# Designing a minibinder for a Streptomyces winged helix-turn-helix regulator

The target is a winged helix-turn-helix transcriptional regulator from Streptomyces.

Target sequence: MTDLTQVFMDLVRYETRLYNALGERLRAEHGLTMGQFEFLRIIDSRDACRVNDLAEEAAITVGATSKAVDRLEAAGWVVRRPNPSNRRSSLLELTPDGGTLLAAATPTFEDGLRSWLAEPLTSGSLERLASTVALLRRTLEDASAGMPAG

Starting binder sequence: SEKEALQEDYQEQLAFIKYNADDPEFVLRQFHFMAERFGKGNPAATLELHENVMEILEEAKAPEDDKEEITKLYEKHIQ

A model of the two together, with the target as the first chain:
């Protein structure tokens, strides 16, 4: 009989430890926090990225997101551009330096995932895990369950 | 016991906030998670969490803006 409470606790503790382990390497090798890396990645992945889009994807408030973006801008990694579709919001883009940093940090992040997520599993188990997690996440999203505070 | 396991889990999660005090995205998400899990329906527990996290951020010399966002989130939880 599967212990559902134990499954839940293992998921929570695994995600937290993985986040921390990836962050340790990003800090050591690139001077980036995991949160900064995540923002650079999201901004790079979108054709038009607004602060609201970033906040939604990161599951934090718009205010907190805007302050973090100010710091990325001050670091020279992100710029705010006028939004021709909406004068009240800006579009976010990586600068050339931000793009170079993201490209350098991505192998570090991917290698960490390989070490802690992929290598302990067979390829079949990894595929099943990926499918299962996606299904569970979509189930919560379809029910609008557990909406983020922000 | 169940009480001991909950207290150990609470302290472990505070330690992760301390380790990541320079990552406001993580701190905000973790605060929200802990407030829902340990403080729901219990304003005194939510206040204690807020005080513990503010102490962590102060010792880490976190920017005032980061502390402000945590306080805003705390205020949402006690409404």
């Amino acid at each position: 009989m599967t212990d559902l409470t134990q499954v839940f606790m293992d998921l929570v503790r695994y995600e937290t430890r993985l986040y921390n382990a990836l962050g340790e390497r990003l800090r050591a090798e690139h001077g980036l926090t995991m949160g900064q890396f995540e923002f650079l990645r999201i901004i790079d992945s979108r054709d038009a990225c607004r602060v609201n889009d970033l906040a939604e994807e990161a599951a934090i408030t718009v205010g907190a997101t805007s302050k973090a973006v100010d710091r990325l801008e001050a670091a020279g990694w992100v710029v705010r551009r006028p939004n021709p579709s909406n004068r009240r919001s800006s579009l976010l883009e990586l600068t050339p330096d931000g793009g170079t940093l993201l490209a350098a940090a991505t192998p570090t992040f991917e290698d960490g995932l390989r070490s802690w997520l992929a290598e302990p599993l067979t390829s079949g188990s990894l595929e099943r895990l990926a499918s299962t997690v996606a299904l569970l996440r979509r189930t919560l999203e379809d029910a609008s369950a557990g909406m983020p505070a922000g | 016991s169940e009480k001991e396991a909950l207290q150990e889990d609470y302290q472990e999660q505070l330690a992760f906030i301390k380790y990541n005090a320079d990552d406001p995205e993580f701190v905000l998400r973790q605060f929200h998670f802990m407030a829902e899990r340990f403080g729901k329906g219990n304003p005194a527990a939510t206040l204690e969490l807020h005080e513990n996290v503010m102490e962590i951020l102060e010792e880490a010399k976190a920017p005032e803006d980061d502390k402000e966002e945590i306080t805003k989130l705390y205020e949402k939880h006690i409404q």

All structures and binding outcomes here are computed predictions, and none comes from an experiment.

## Candidate 1

How does F to Y at binder position 26 affect binding? Predicted binding stays about the same. Either ring, on helix 2, rests against target Y19, and the added hydroxyl finds no partner. Although binder R37 gains contact with target M9, the starting design remains the reference, the best design so far.

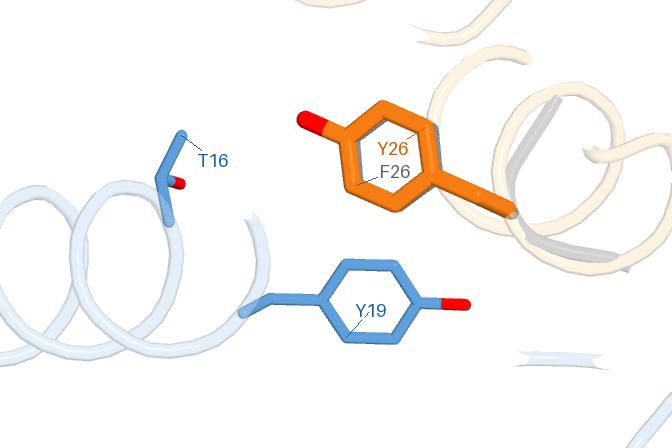
F to Y at position 26, with the old side chain gray, the new one orange, and target T16 and Y19 blue. Only one of the repeated predictions is pictured each time, with dashes for its possible hydrogen bonds; the text follows the consensus of the predictions, so the two can differ.

## Candidate 2

What consequence does Q to K at position 30 have? Binding is predicted to strengthen. On helix 2, the glutamine has no lasting partner on the target, while lysine hydrogen-bonds to target T16, probably helped by its longer reach. Binder E69 loses its hydrogen bond to target T61, but K30 joins the reference.

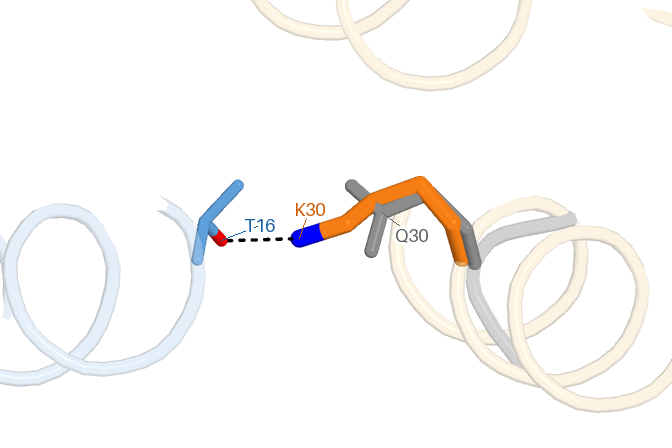
Q to K at position 30, beside target T16.

## Candidate 3

Would D to Q at position 22, together with R to W at position 37, improve the binder? Probably not; the model looks worse. Binder loop residue 22 trades a salt bridge with target R27 for a glancing contact with T33. On helix 2, tryptophan touches target F8 and M9, where arginine touches only M9. The two effects cannot be separated here, and neither change is kept.

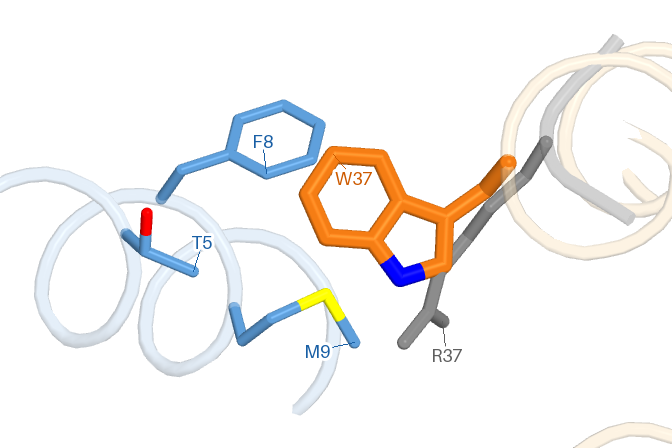
R to W at position 37, with target T5, F8 and M9.

## Candidate 4

What is the verdict on F to P at position 16? It is predicted to be highly detrimental. The phenylalanine on helix 1 lies against target T16 and N20, whereas the proline variant cannot be placed reliably on the target. Proline removes a broad packing surface and lacks a backbone NH, so it may also distort the helix. The reference keeps F16.

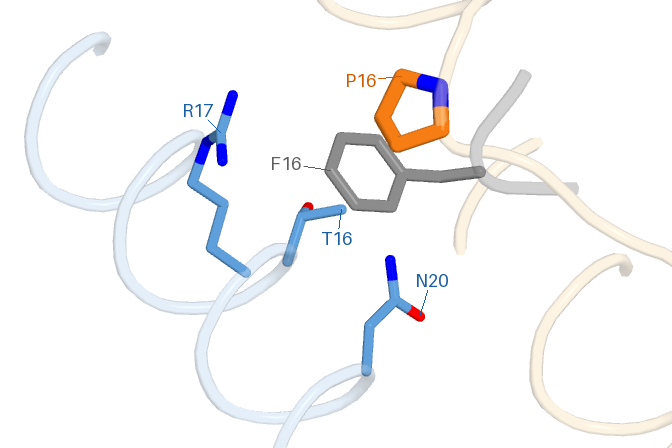
F to P at position 16, with target T16, R17 and N20.

## Candidate 5

What happens to complex formation with N to I at position 20? It is predicted to be strongly disfavoured. Binder N20, on helix 1, hydrogen-bonds to target N20 and R27. An isoleucine side chain cannot make these bonds, which may be why no dependable bound arrangement emerges. The asparagine stays.

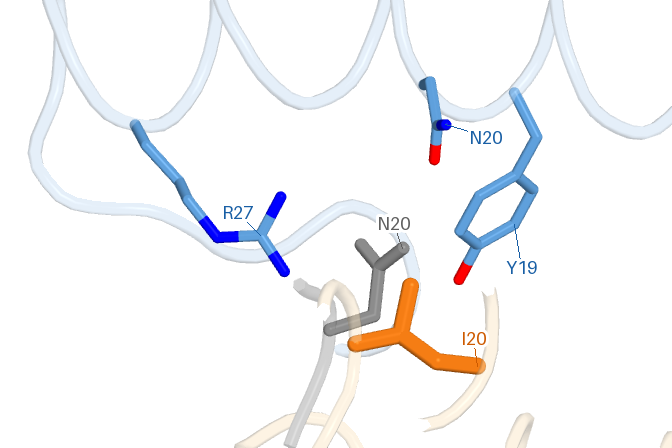
N to I at position 20, with target Y19, N20 and R27.

## Candidate 6

How does D to L at position 9 alter binding? It boosts predicted binding. This helix 1 position gives up a salt bridge with target R13 and settles against M9 and V12, a nonpolar patch that plausibly suits leucine better. Binder Q13 also gains a hydrogen bond to target T16, while binder K30 adds packing against T16 and a salt bridge with target E15. L9 is carried forward.

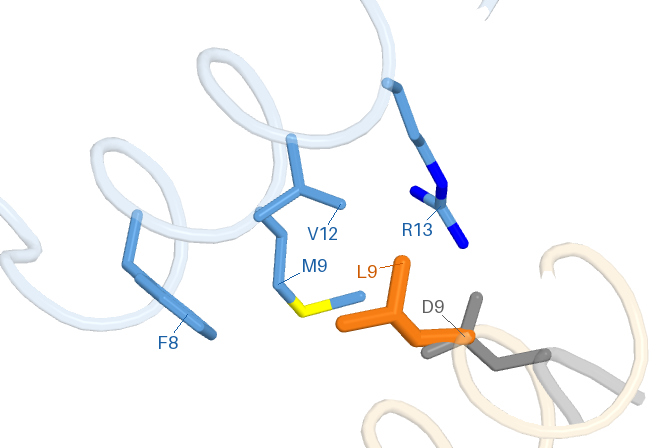
D to L at position 9, with target F8, M9, V12 and R13.

## Candidate 7

What follows from D to Q at position 22 on its own? Modelled binding becomes much weaker. The salt bridge with target R27 again gives way to a faint touch on T33. Binder Q13 and N20 lose hydrogen bonds to target T16 and R27 respectively, and binder P63 loses contact with target R71. The negative charge appears to anchor the loop, and D22 stays.

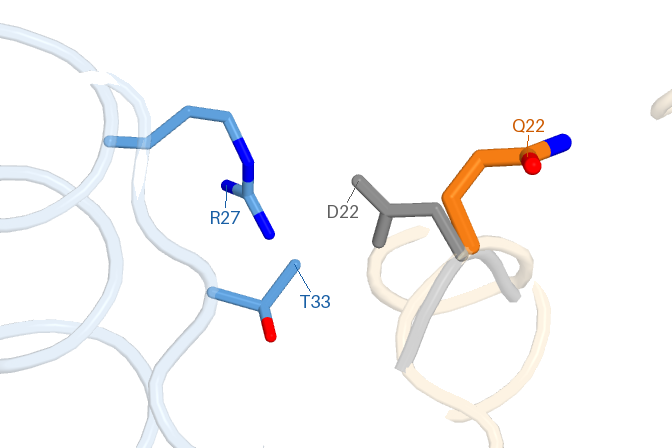
D to Q at position 22, with target R27 and T33.

## Candidate 8

Would R to Y at position 37 make the binder better? Probably, yes, according to the prediction. In the current reference the arginine lies against target F8, as does the tyrosine replacing it, and binder L9 gains contact with target R13. An uncharged side chain may be a better neighbour for the nonpolar F8 ring. Y37 enters the reference.

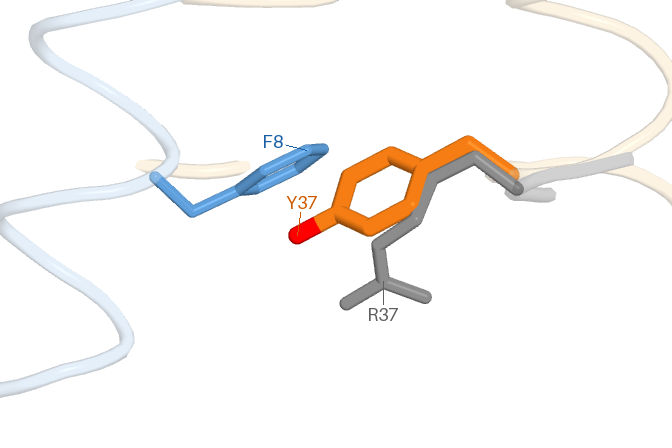
R to Y at position 37, beside target F8.

## Candidate 9

What is the verdict on D to E at position 23? The predicted effect is severely detrimental. Both loop residues hydrogen-bond to target Y19 and the G35 backbone, and touch Y19 and T33. Glutamate even adds a salt bridge with target R27, though binder R29 loses its hydrogen bond to target Y19. The extra length may strain the loop, but the contacts do not explain so large a drop. D23 is retained.

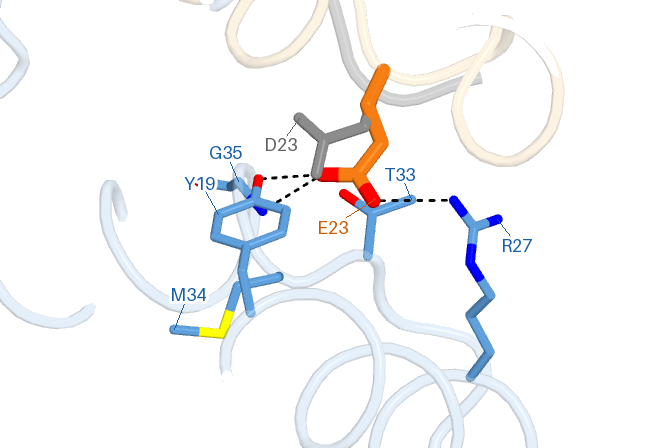
D to E at position 23, with target Y19, R27, T33, M34 and G35.

## Candidate 10

How does complex formation respond to E to W at position 12? It is predicted to be heavily disfavoured. The glutamate on helix 1 forms salt bridges with target R13 and R17. Tryptophan instead lies against R13 and T16 and hydrogen-bonds to T16, while nearby contacts rearrange and binder Q13 loses its own bond to T16. Added packing seemingly cannot replace the charge pairing, so E12 stays.

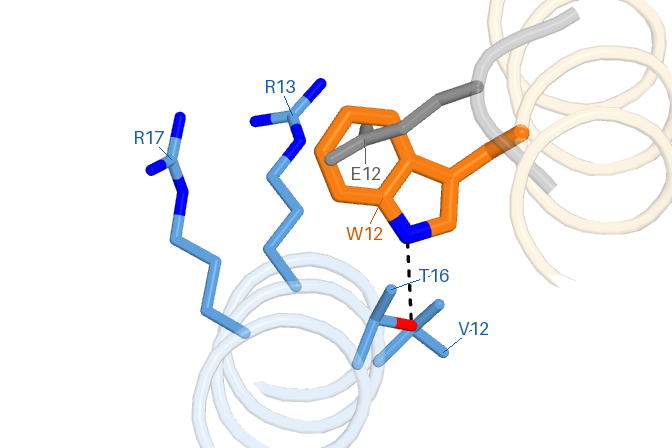
E to W at position 12, with target V12, R13, T16 and R17.

## Candidate 11

What does Q to R at binder position 13 do to binding? It sharply erodes predicted binding. The arginine on helix 1 keeps glutamine's hydrogen bond to target T16, and adds contact with V12 and a salt bridge with E15. Binder F16 and N20 also gain contacts, but binder L9, F16 and D23 lose packing against target R13, R17 and Y19 respectively. The larger side chain may unsettle its neighbours, and the reference keeps Q13.

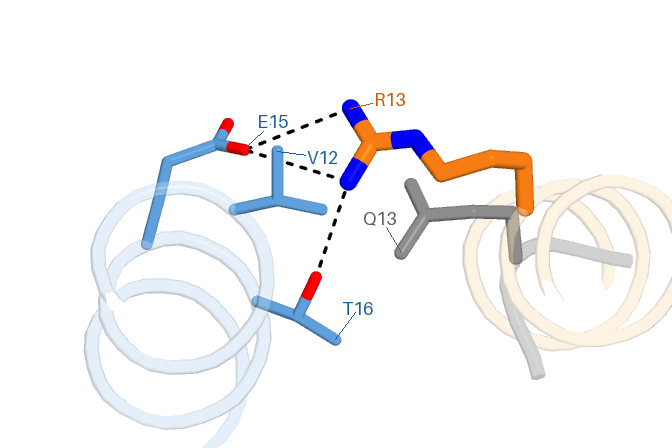
Q to R at position 13, with target V12, E15 and T16.

## Candidate 12

What is the consequence of E to Q at position 12? Computed binding becomes far weaker. Glutamine only grazes target R13, the salt bridges with R13 and R17 disappear, and binder L9 loses contact with R13. Glutamine is close to glutamate in shape, so this result, like the tryptophan one, points to a need for negative charge. E12 remains.

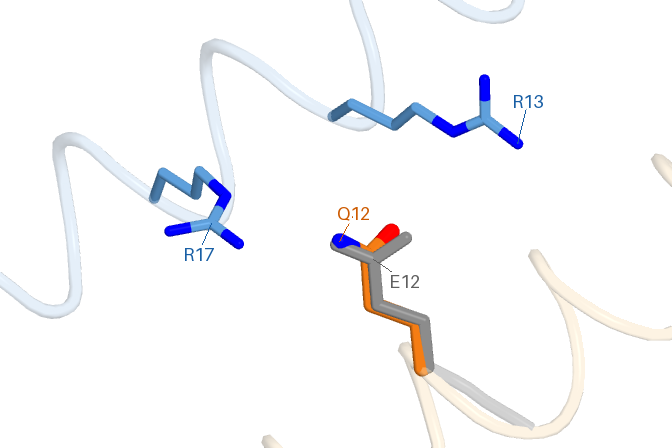
E to Q at position 12, with target R13 and R17.

## Candidate 13

Would N to F at position 20 improve the binder? Probably not; the prediction is far worse. The ring lies across target N20, G23 and R27 without asparagine's hydrogen bonds, and binder D23 loses its packing against target Y19. Together with the isoleucine result, this suggests that the site needs a small polar group. The binder keeps N20.

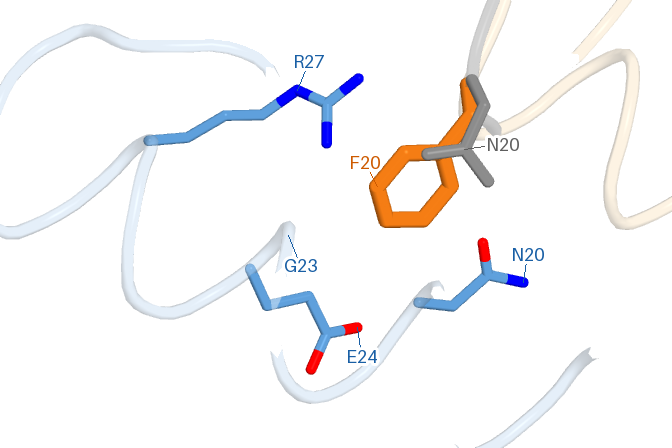
N to F at position 20, with target N20, G23, E24 and R27.

## Candidate 14

What is the verdict on Y to R at binder position 19, combined with F to Y at position 26? The pair is predicted to be beneficial. On helix 1, the old tyrosine touches target N20 and E24 and hydrogen-bonds to E24, whereas arginine forms a salt bridge with E24. Position 26 still rests on target Y19, and binder L9, F16 and K30 each shed some packing.

F to Y alone is neutral in candidate 1, which hints that the new charge pair matters more, though that comparison uses an earlier reference. Both changes are carried forward.

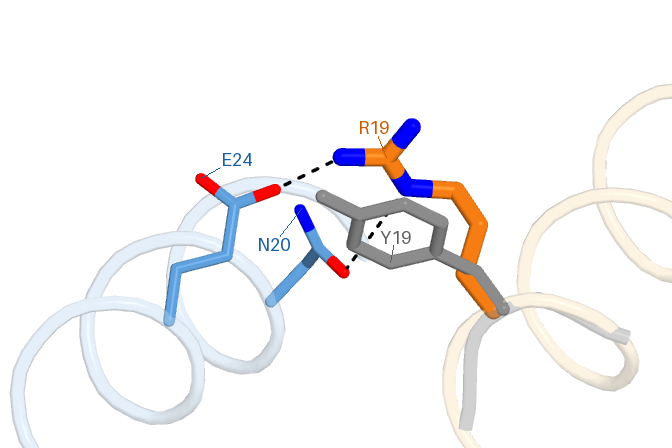
Y to R at position 19, with target N20 and E24.

## Candidate 15

What happens to complex formation with R to F at position 19 and H to N at position 32? It is predicted to be disfavoured. Position 19 loses its salt bridge with target E24 and merely brushes target N20 and R27. On helix 2, histidine hydrogen-bonds to the target M147 backbone and touches P148 and A149, while asparagine holds no stable contact. Binder L9 and L73 also lose target V12 and A149 respectively. Either change could be responsible, and neither is kept.

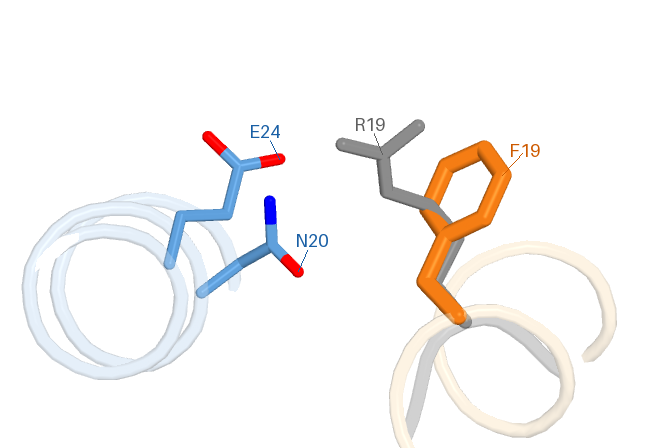
R to F at position 19, with target N20 and E24.

## Candidate 16

How does Y to L at position 37 affect binding? It raises predicted binding. Leucine sits against target F8, as tyrosine does. Binder E2 gains packing and a hydrogen bond with target T5, while binder A5 loses contact with target M9. A compact nonpolar side chain may fit more easily beside F8, although the contacts do not settle this. L37 joins the reference.

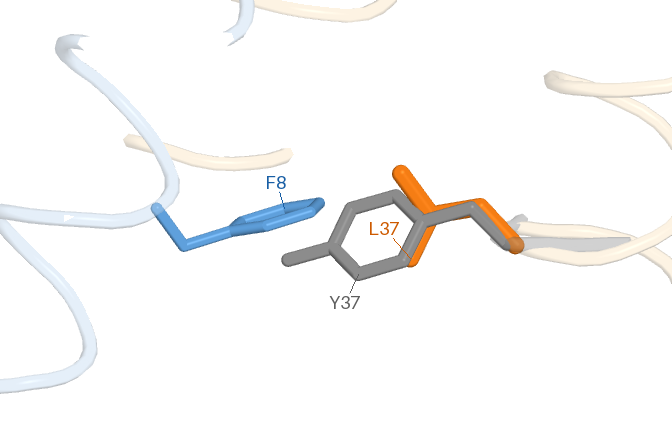
Y to L at position 37, beside target F8.

## Candidate 17

What consequence does L to A at position 73 have? Binding is expected to weaken. From helix 4, leucine reaches target A149, and alanine seems too short to do so. Binder R29 also swaps its bonds to target Y19, E38 and A58 for a salt bridge with E15, and binder E25 gains contact with target A68. L73 stays.

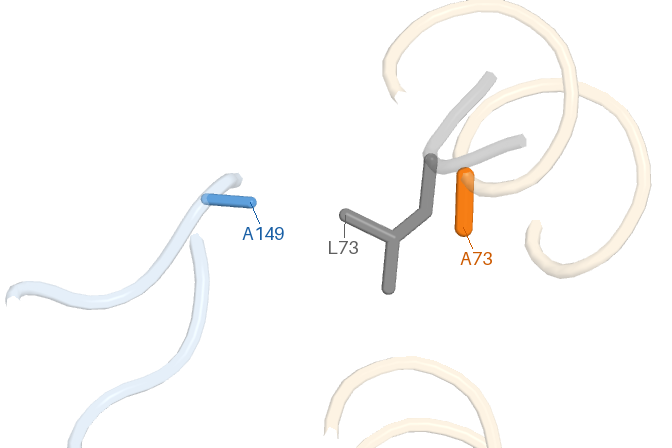
L to A at position 73, beside target A149.

## Candidate 18

Would E to L at position 69 make the binder better? Probably not; predicted binding looks about the same. Leucine on helix 4 preserves the packing against target A64 and K67 but drops the K67 salt bridge, which therefore seems dispensable. Binder R29 switches partners as in candidate 17, suggesting that this switch alone does not explain that candidate's decline. The reference keeps E69.

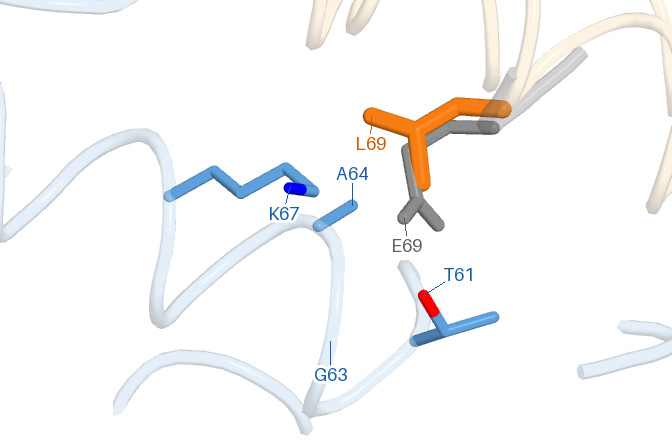
E to L at position 69, with target T61, G63, A64 and K67.

## The best design and what the target wants

Candidate 16 is the best overall, with far better predicted binding than the start. It carries D to L at position 9, Y to R at position 19, F to Y at position 26, Q to K at position 30 and R to L at position 37.

Its sequence: SEKEALQELYQEQLAFIKRNADDPEYVLRKFHFMAELFGKGNPAATLELHENVMEILEEAKAPEDDKEEITKLYEKHIQ

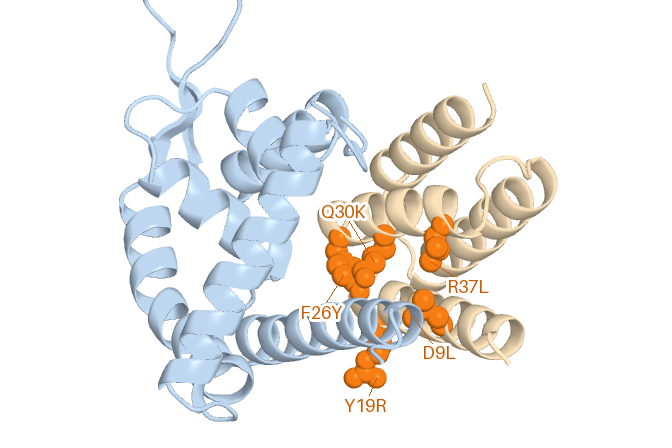
The whole final complex, with the target pale blue, the binder pale orange, and side chains that differ from the start as orange spheres.

The predictions favour nonpolar side chains against target F8, M9 and V12, supplied by leucines at binder positions 9 and 37 alongside F33. Further along that target helix, they favour binder F16 against T16 and N20, and binder K30 reaching E15 and T16.

They also favour matched charges: binder E12 near target R13 and R17, binder D22 at target R27 and, less certainly, binder R19 at target E24. Hydrogen bonding is best served by binder Q13, N20 and D23. Near the target's C-terminal end, binder L73 is worth keeping, as perhaps is H32. Binder position 26 accepts F or Y, and position 69 accepts E or L.

The predictions argue against proline at binder position 16, neutral residues at 12 or 22, hydrophobic residues at 20 and a shortened side chain at 73. They also disfavour the longer R at 13 and E at 23, even though each adds a salt bridge.